# Nanobody design review: DUF5640 domain-containing protein

The target was a DUF5640 domain-containing protein from Flavobacteriales.

Target sequence: MKKRLFYGIFLLMSLFSCERIIDNYWKEQERKNYTSPYMGTWTGTYTGDERGTFTLEVGKSGYIKRVTRTSGTFYEEQSMGCVMHDGTLQQVYSGDSKFMIQGSLRFGKGEWKKEGQRGTWVATRR

Starting nanobody, numbered sequentially along the chain: DVQLVESGGGLVQPGGSLRLSCAASESTFSNFAMAWYRQGPGEQRELVAVIFFTGRALYADSVKGRFTISRDNAKNMVYLLMSNLRPEDTAVYYCNRLESEPWGQGTQVTVSS

In silico complex, binder last:
């Protein structure tokens, strides 16, 4: 029973996109003044096949309004991705560099991937 | 220093149309989600539409089907095409990166017979 409930909850969460999070924010803002538990600026480092630093600026909705990444002289920034209520990162992906991070801000860690390269990251909120 | 200049507002009759424009000076504009907000008399500023850097868009229920947000990344422009306008659409309209500050001057839209 718990296993089936867990799969059901996981499947429902995996069907939601960052667009759904923004839509829900509009409804909650009008009625309940929702604020994401992960709102704020997160600073992290990543290592493995490559190393560097990154930041995530998480808004009230859980939308990540700015992602920065630095590796040597390389720099990129964008606004894409979101943080689910449970801390899970969704859609944090650069189409240009193919850099993607997955994991949890609840635990402040996870994995990254970029065209066959991979590694881990850690982050803390300022 | 990011500057946002809204334009295209004016006086229009109910049922009419307007196209708002937003010019941004930031060279990394294409990598950010952009949004239109509005603030009516005595009201708080509310989110109206969002366009992600991928071109996908979201709308407030009150304007869905009537308003269209679009972007031209080569020109650092965002547009809001408003059709079938209603008196309750009367507001100052603002453009910005989603959930960001500061705000520009905005552009006034007045829907009145």
């Amino acid at each position: 029973m718990k296993k089936r409930l867990f799969y059901g909850i996981f499947l429902l969460m995996s069907l939601f996109s960052c667009e759904r999070i923004i839509d829900n924010y509009w409804k909650e803002q009008e009625r309940k003044n929702y604020t994401s538990p992960y709102m704020g600026t997160w600073t992290g480092t990543y290592t493995g096949d490559e190393r560097g630093t990154f930041t995530l600026e998480v808004g009230k909705s859980g939308y990540i309004k700015r992602v920065t990444r630095t590796s040597g002289t390389f720099y990129e920034e964008q606004s894409m991705g979101c943080v689910m209520h449970d801390g899970t990162l969704q859609q944090v992906y650069s189409g240009d560099s193919k850099f993607m991070i997955q994991g949890s801000l609840r635990f402040g860690k996870g994995e990254w991937k970029k065209e066959g390269q991979r590694g881990t990251w850690v982050a803390t909120r300022r | 220093d990011v500057q946002l200049v809204e334009s295209g507002g004016g006086l229009v009759q109910p049922g009419g149309s307007l196209r708002l424009s937003c010019a941004a000076s930031e060279s990394t504009f294409s990598n950010f989600a952009m949004a239109w907000y509005r603030q009516g008399p005595g009201e708080q500023r509310e989110l109206v539409a969002v366009i992600f850097f991928t071109g996908r868009a979201l709308y407030a229920d009150s304007v869905k089907g009537r308003f269209t947000i679009s972007r031209d990344n080569a020109k650092n422009m965002v547009y809001l095409l408003m059709s079938n306008l209603r008196p309750e659409d009367t507001a100052v309209y603002y453009c910005n990166r989603l959930e960001s500050e500061p705000w520009g001057q905005g552009t006034q839209v007045t829907v009145s017979s």

All structures and binding outcomes here were computed, and none were measured.

## CDR contacts with the target's strands and helix

The first variant was N31Y/F53L/L98G. Binder N31 had hydrogen-bonded to the backbone of target E77 and S79, F53 had rested on target M80, and L98 had lain against target I22 and Y63. The result was a large predicted loss, and the starting design remained the current lead. No reliable pose emerged, though glycine may have left a hydrophobic gap.

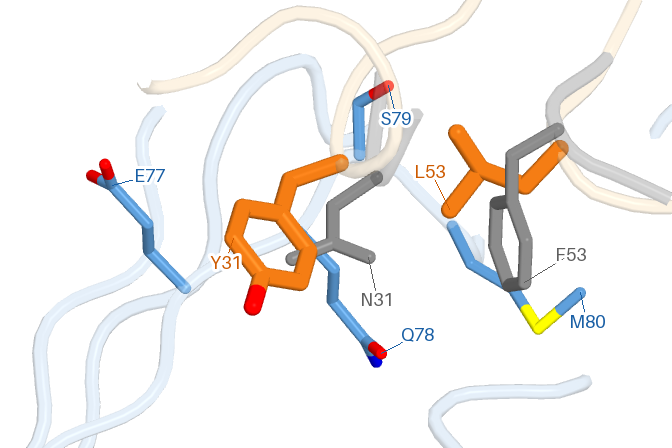
N31Y and F53L near target E77, Q78, S79 and M80, with old side chains gray, new ones orange and target residues blue. Dashes in these pictures mark polar contacts in a single prediction; the discussion ignores those that don't recur across predictions.

In A33T/R56P, binder A33 had touched target Y63, and R56 had formed a salt bridge with target E19. Predicted affinity increased, and both changes were carried forward. T33 added a hydrogen bond to target Y63 and kept its backbone bond to target S79, while P56 only grazed E19. Threonine's hydroxyl may have outweighed the lost salt bridge, but neither change was tested alone.

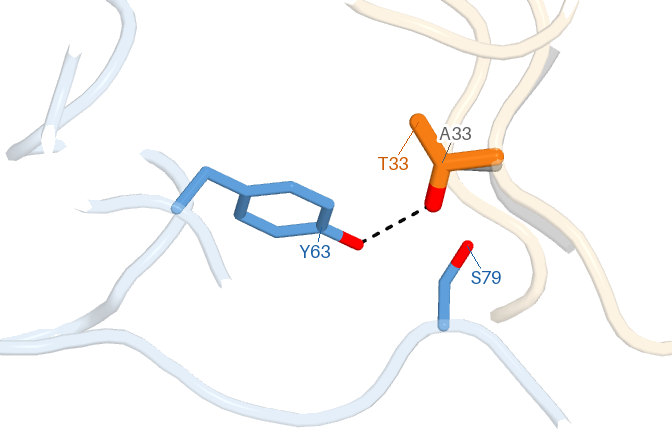
A33T beside target Y63 and S79.

F52W/S100L changed a ring that lay against target E19, I22 and Y63, and a serine that brushed target K65. It ranked far worse than the current lead. The binder shifted, with W52 on target Y63 and M80 and L100 on target K65 and R66. The larger ring may not have fitted beside the helix.

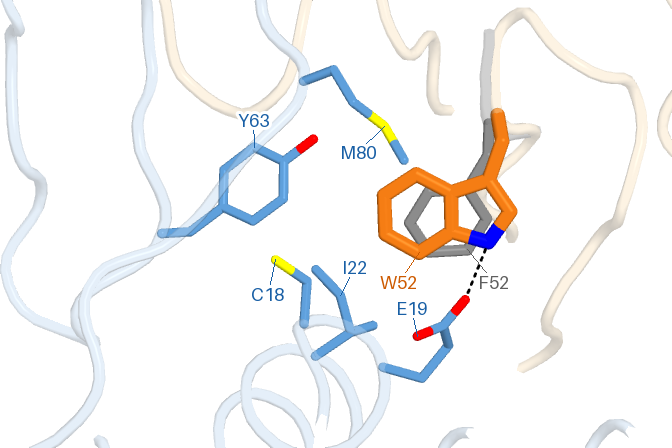
F52W among target E19, I22, Y63 and M80.

## The patch around target R66

Next came F32Y/R97Y. Binder F32 had covered target R66, E77 and Q78, and R97 had sat near the like-charged target R66. Predicted affinity decreased sharply. The complex could not be modelled with confidence, so any benefit from easing charge repulsion went unseen.

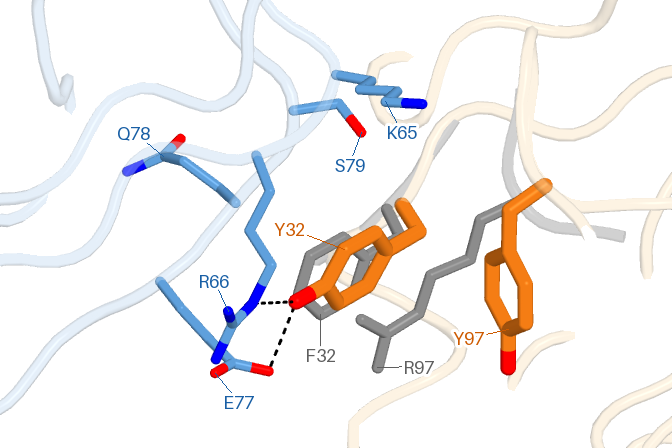
F32Y and R97Y near target R66, E77 and Q78.

F32E/L58A replaced the same phenylalanine, along with a leucine touching target I22 and D23. This variant was expected to be a much weaker binder. It had no dependable pose, plausibly because both changes removed hydrophobic surface.

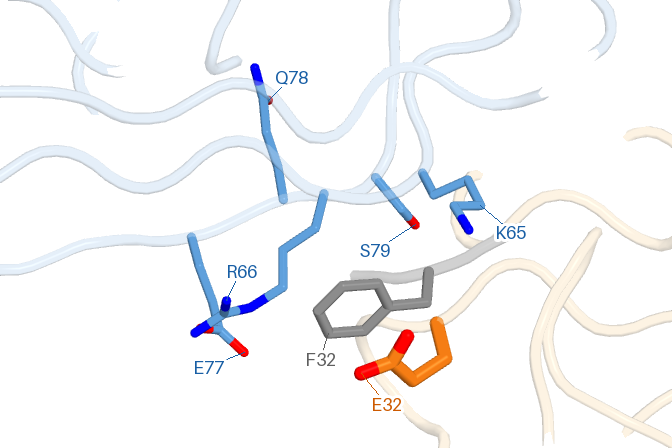
F32E beside target R66, E77 and Q78.

## CDR2, CDR3 and the target's loops

Before F53Y/L98T, binder F53 had contacted target S79 and M80, and L98 had contacted target I22 and Y63. A large predicted loss followed. The binder's placement was uncertain, but the shorter, more polar threonine may have covered I22 and Y63 poorly.

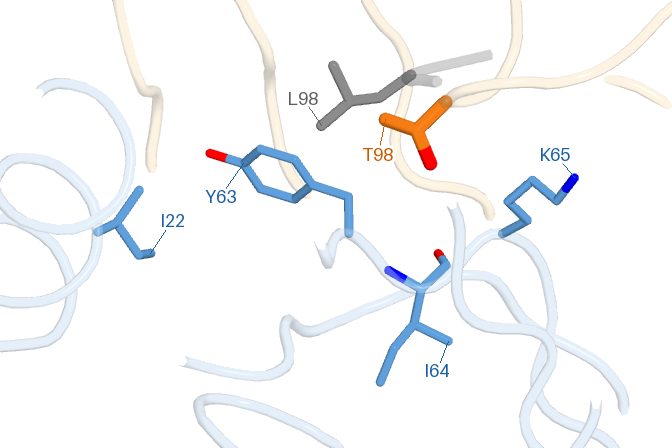
L98T beside target I22 and Y63.

F53M/S100R again changed the ring on target S79 and M80, together with the serine bordering target K65. It ranked far worse. There were no trustworthy contacts to explain this, although arginine could have been repelled by target K65 and R66.

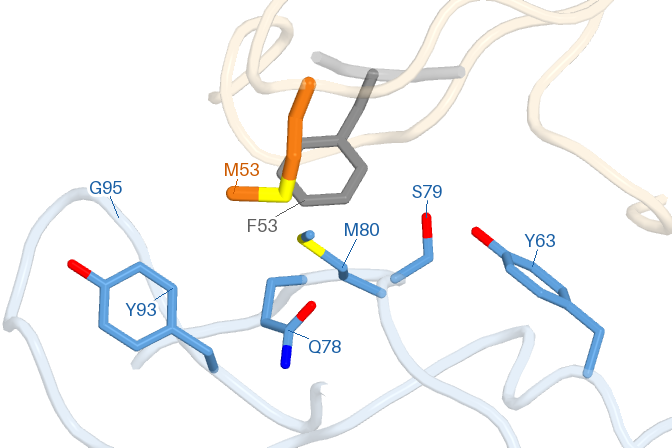
F53M near target S79, M80 and Y93.

F32L/F53I/E99D altered the rings facing target R66 and M80, plus a glutamate hydrogen-bonded to target K60, S61 and K65. Predicted affinity fell steeply, and no convincing pose was found. Aspartate keeps the charge but may have been too short to reach the target loop.

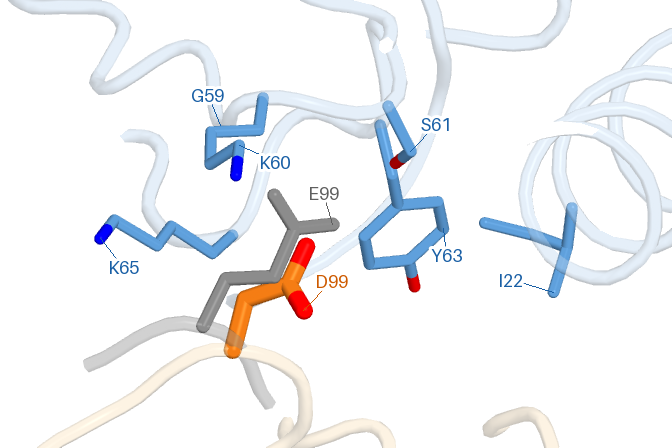
E99D near target G59, K60, S61 and K65.

## The target helix and neighboring strands

In T54H/L58R, binder T54 had scarcely reached target E19, and L58 had lain on target I22 and D23. The pair gave a predicted gain and became the current lead. H54 hydrogen-bonded to target E19, while R58 formed a salt bridge with target D23 and also touched target F16, E19 and W26. Both plausibly suited the acidic face of the helix.

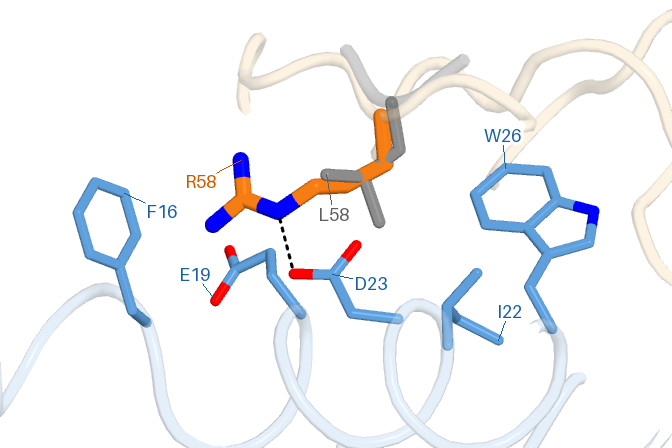
L58R among target F16, E19, I22, D23 and W26.

F32W/F52P replaced the ring on target R66, E77 and Q78 and the ring on target E19, I22 and Y63. It was expected to bind much more weakly. W32 lay on target Q78 and S79, P52 made no consistent contact, and binder H54 lost its bond to E19. Proline probably could not span the gap between helix and strand.

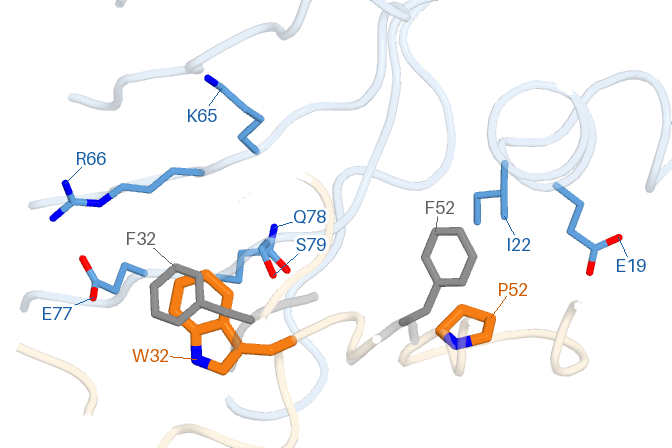
F32W and F52P with target E19, I22, R66, Q78 and S79.

F53K/L98M/E99Y followed. Binder F53 had touched target Q78 through M80, L98 had touched target I22 and Y63, and E99 had bonded to target K60, S61 and K65. The predicted loss was large, and no pose was credible. Tyrosine may have been unable to reproduce glutamate's hydrogen bonds, though any of the changes could have contributed.

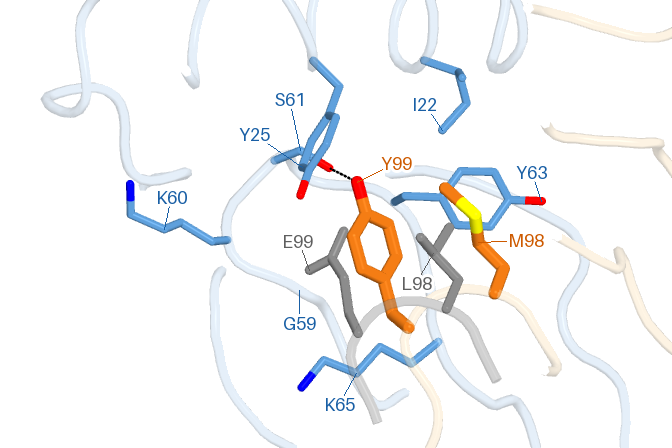
E99Y and L98M near target I22, K60, S61 and Y63.

F52Y/R58M/L98W changed both binder residues lying against target I22 and Y63, as well as the arginine paired with target D23. It ranked far below the current lead. The binding geometry was unresolved, but two enlarged side chains may have crowded the same patch.

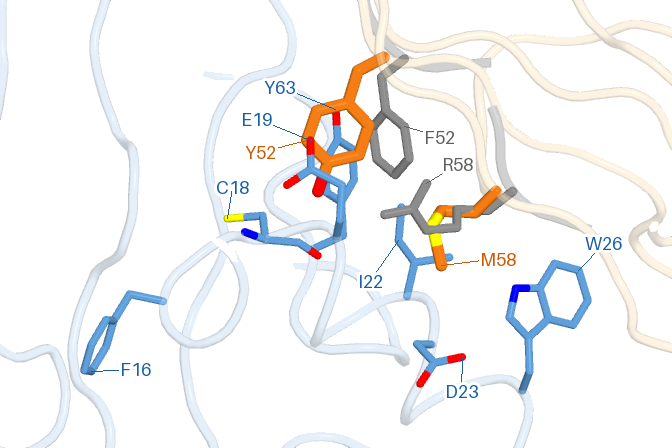
F52Y and R58M near target E19, I22, D23 and Y63.

In F32Y/F52M/E99H, the old side chains had engaged, respectively, the target's R66 patch, its I22 and Y63 surface, and its S61 loop. Predicted affinity decreased greatly. Y32 hydrogen-bonded to target E77 but left R66, M52 touched target C18 and E19, and H99 lay on target Y25. The new bond apparently could not make up for the lost packing and loop hydrogen bonds.

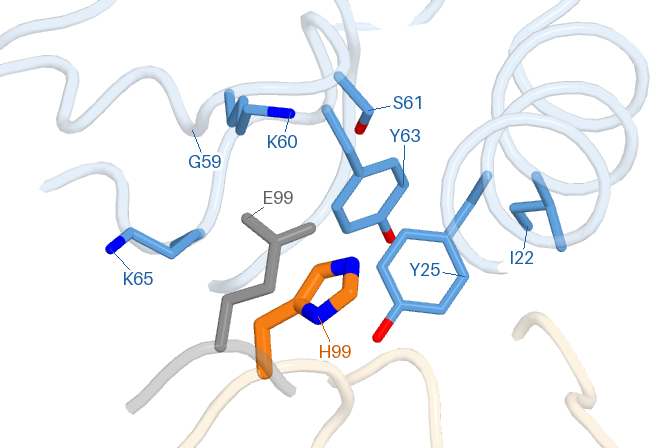
E99H with target Y25, K60, S61 and K65.

T28F/F52Y combined a change at the fringe of target E77 with one to the ring on target E19, I22 and Y63. A much weaker binder was predicted, with no well-defined pose. Tyrosine's hydroxyl may have been hard to bury, but its effect could not be separated from that of T28F.

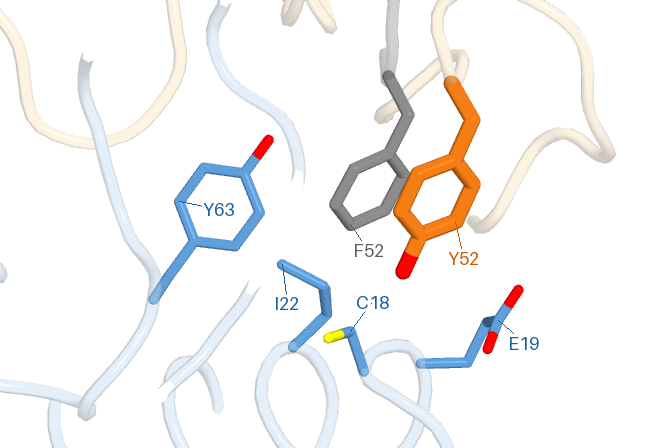
F52Y beside target C18, E19, I22 and Y63.

Before F53N/R58L/L98F, binder F53 had lain along target Q78 through M80, R58 had paired with target D23, and L98 had touched target I22 and Y63. The variant ranked better and became the current lead. N53 hydrogen-bonded to the backbone of target S79, the restored L58 rested on target I22, D23 and W26, and F98 kept leucine's partners. The new bond and an aromatic ring at 98 may together have offset the lost salt bridge.

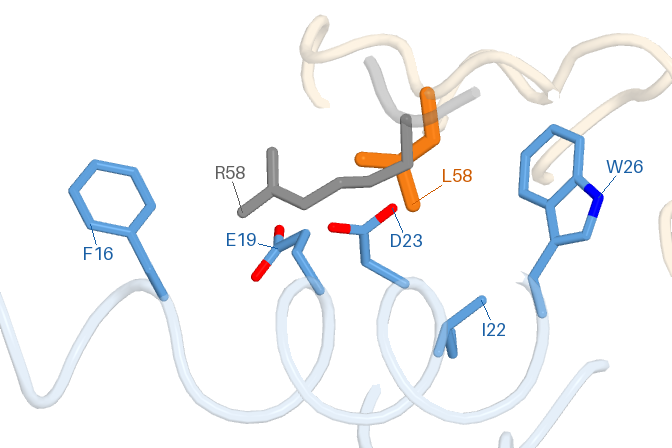
R58L beside target I22, D23 and W26.

F52L/Y59R/E99H changed the ring on target E19, I22 and Y63, a tyrosine skimming target W26 and K27, and the glutamate bonded to target S61 and K65. It brought a large predicted loss and was dropped. The binder could not be placed reliably, perhaps because loop bonds were lost or arginine came near target K27.

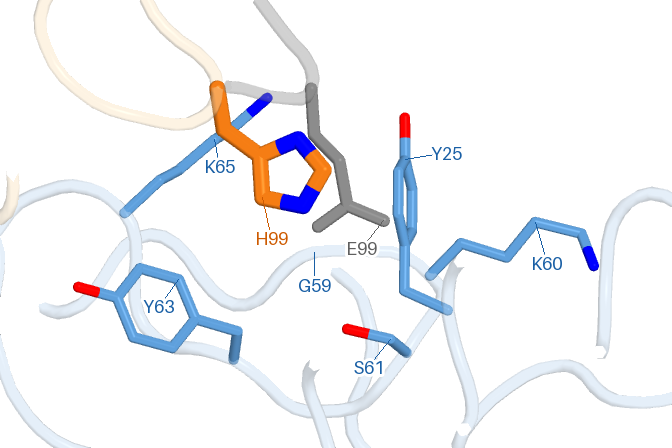
E99H near target G59, K60, S61 and K65.

## The whole interface

The best design carried A33T/F53N/T54H/R56P/L98F, with position 58 back at leucine, and was predicted to be a far stronger binder than the start.

Its sequence: DVQLVESGGGLVQPGGSLRLSCAASESTFSNFTMAWYRQGPGEQRELVAVIFNHGPALYADSVKGRFTISRDNAKNMVYLLMSNLRPEDTAVYYCNRFESEPWGQGTQVTVSS

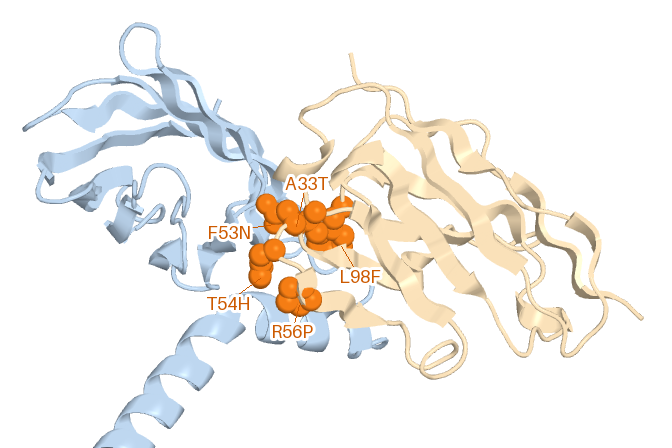
The final complex, with the target pale blue, the binder pale orange and side chains that differ from the start as orange spheres.

The predictions favored hydrophobic cover for target I22 and Y63, supplied by binder F52 and F98, with F32 over target R66, E77 and Q78. Binder L47, V50, L58 and A60 gathered around target W26. Both leucine and arginine at 58 appeared in improved variants, so a salt bridge to target D23 seemed optional.

Around that core, the predictions favored hydrogen-bonding residues: binder N31 and N53 toward the target backbone around S79, T33 toward target Y63, H54 toward target E19, and E99 toward target S61.

They disfavored replacing binder F32, F52 or E99, even conservatively, and placing glycine, threonine, methionine or tryptophan at 98. Every such variant showed a large predicted loss, though each carried other changes too, so these cautions rest on recurring patterns rather than isolated tests.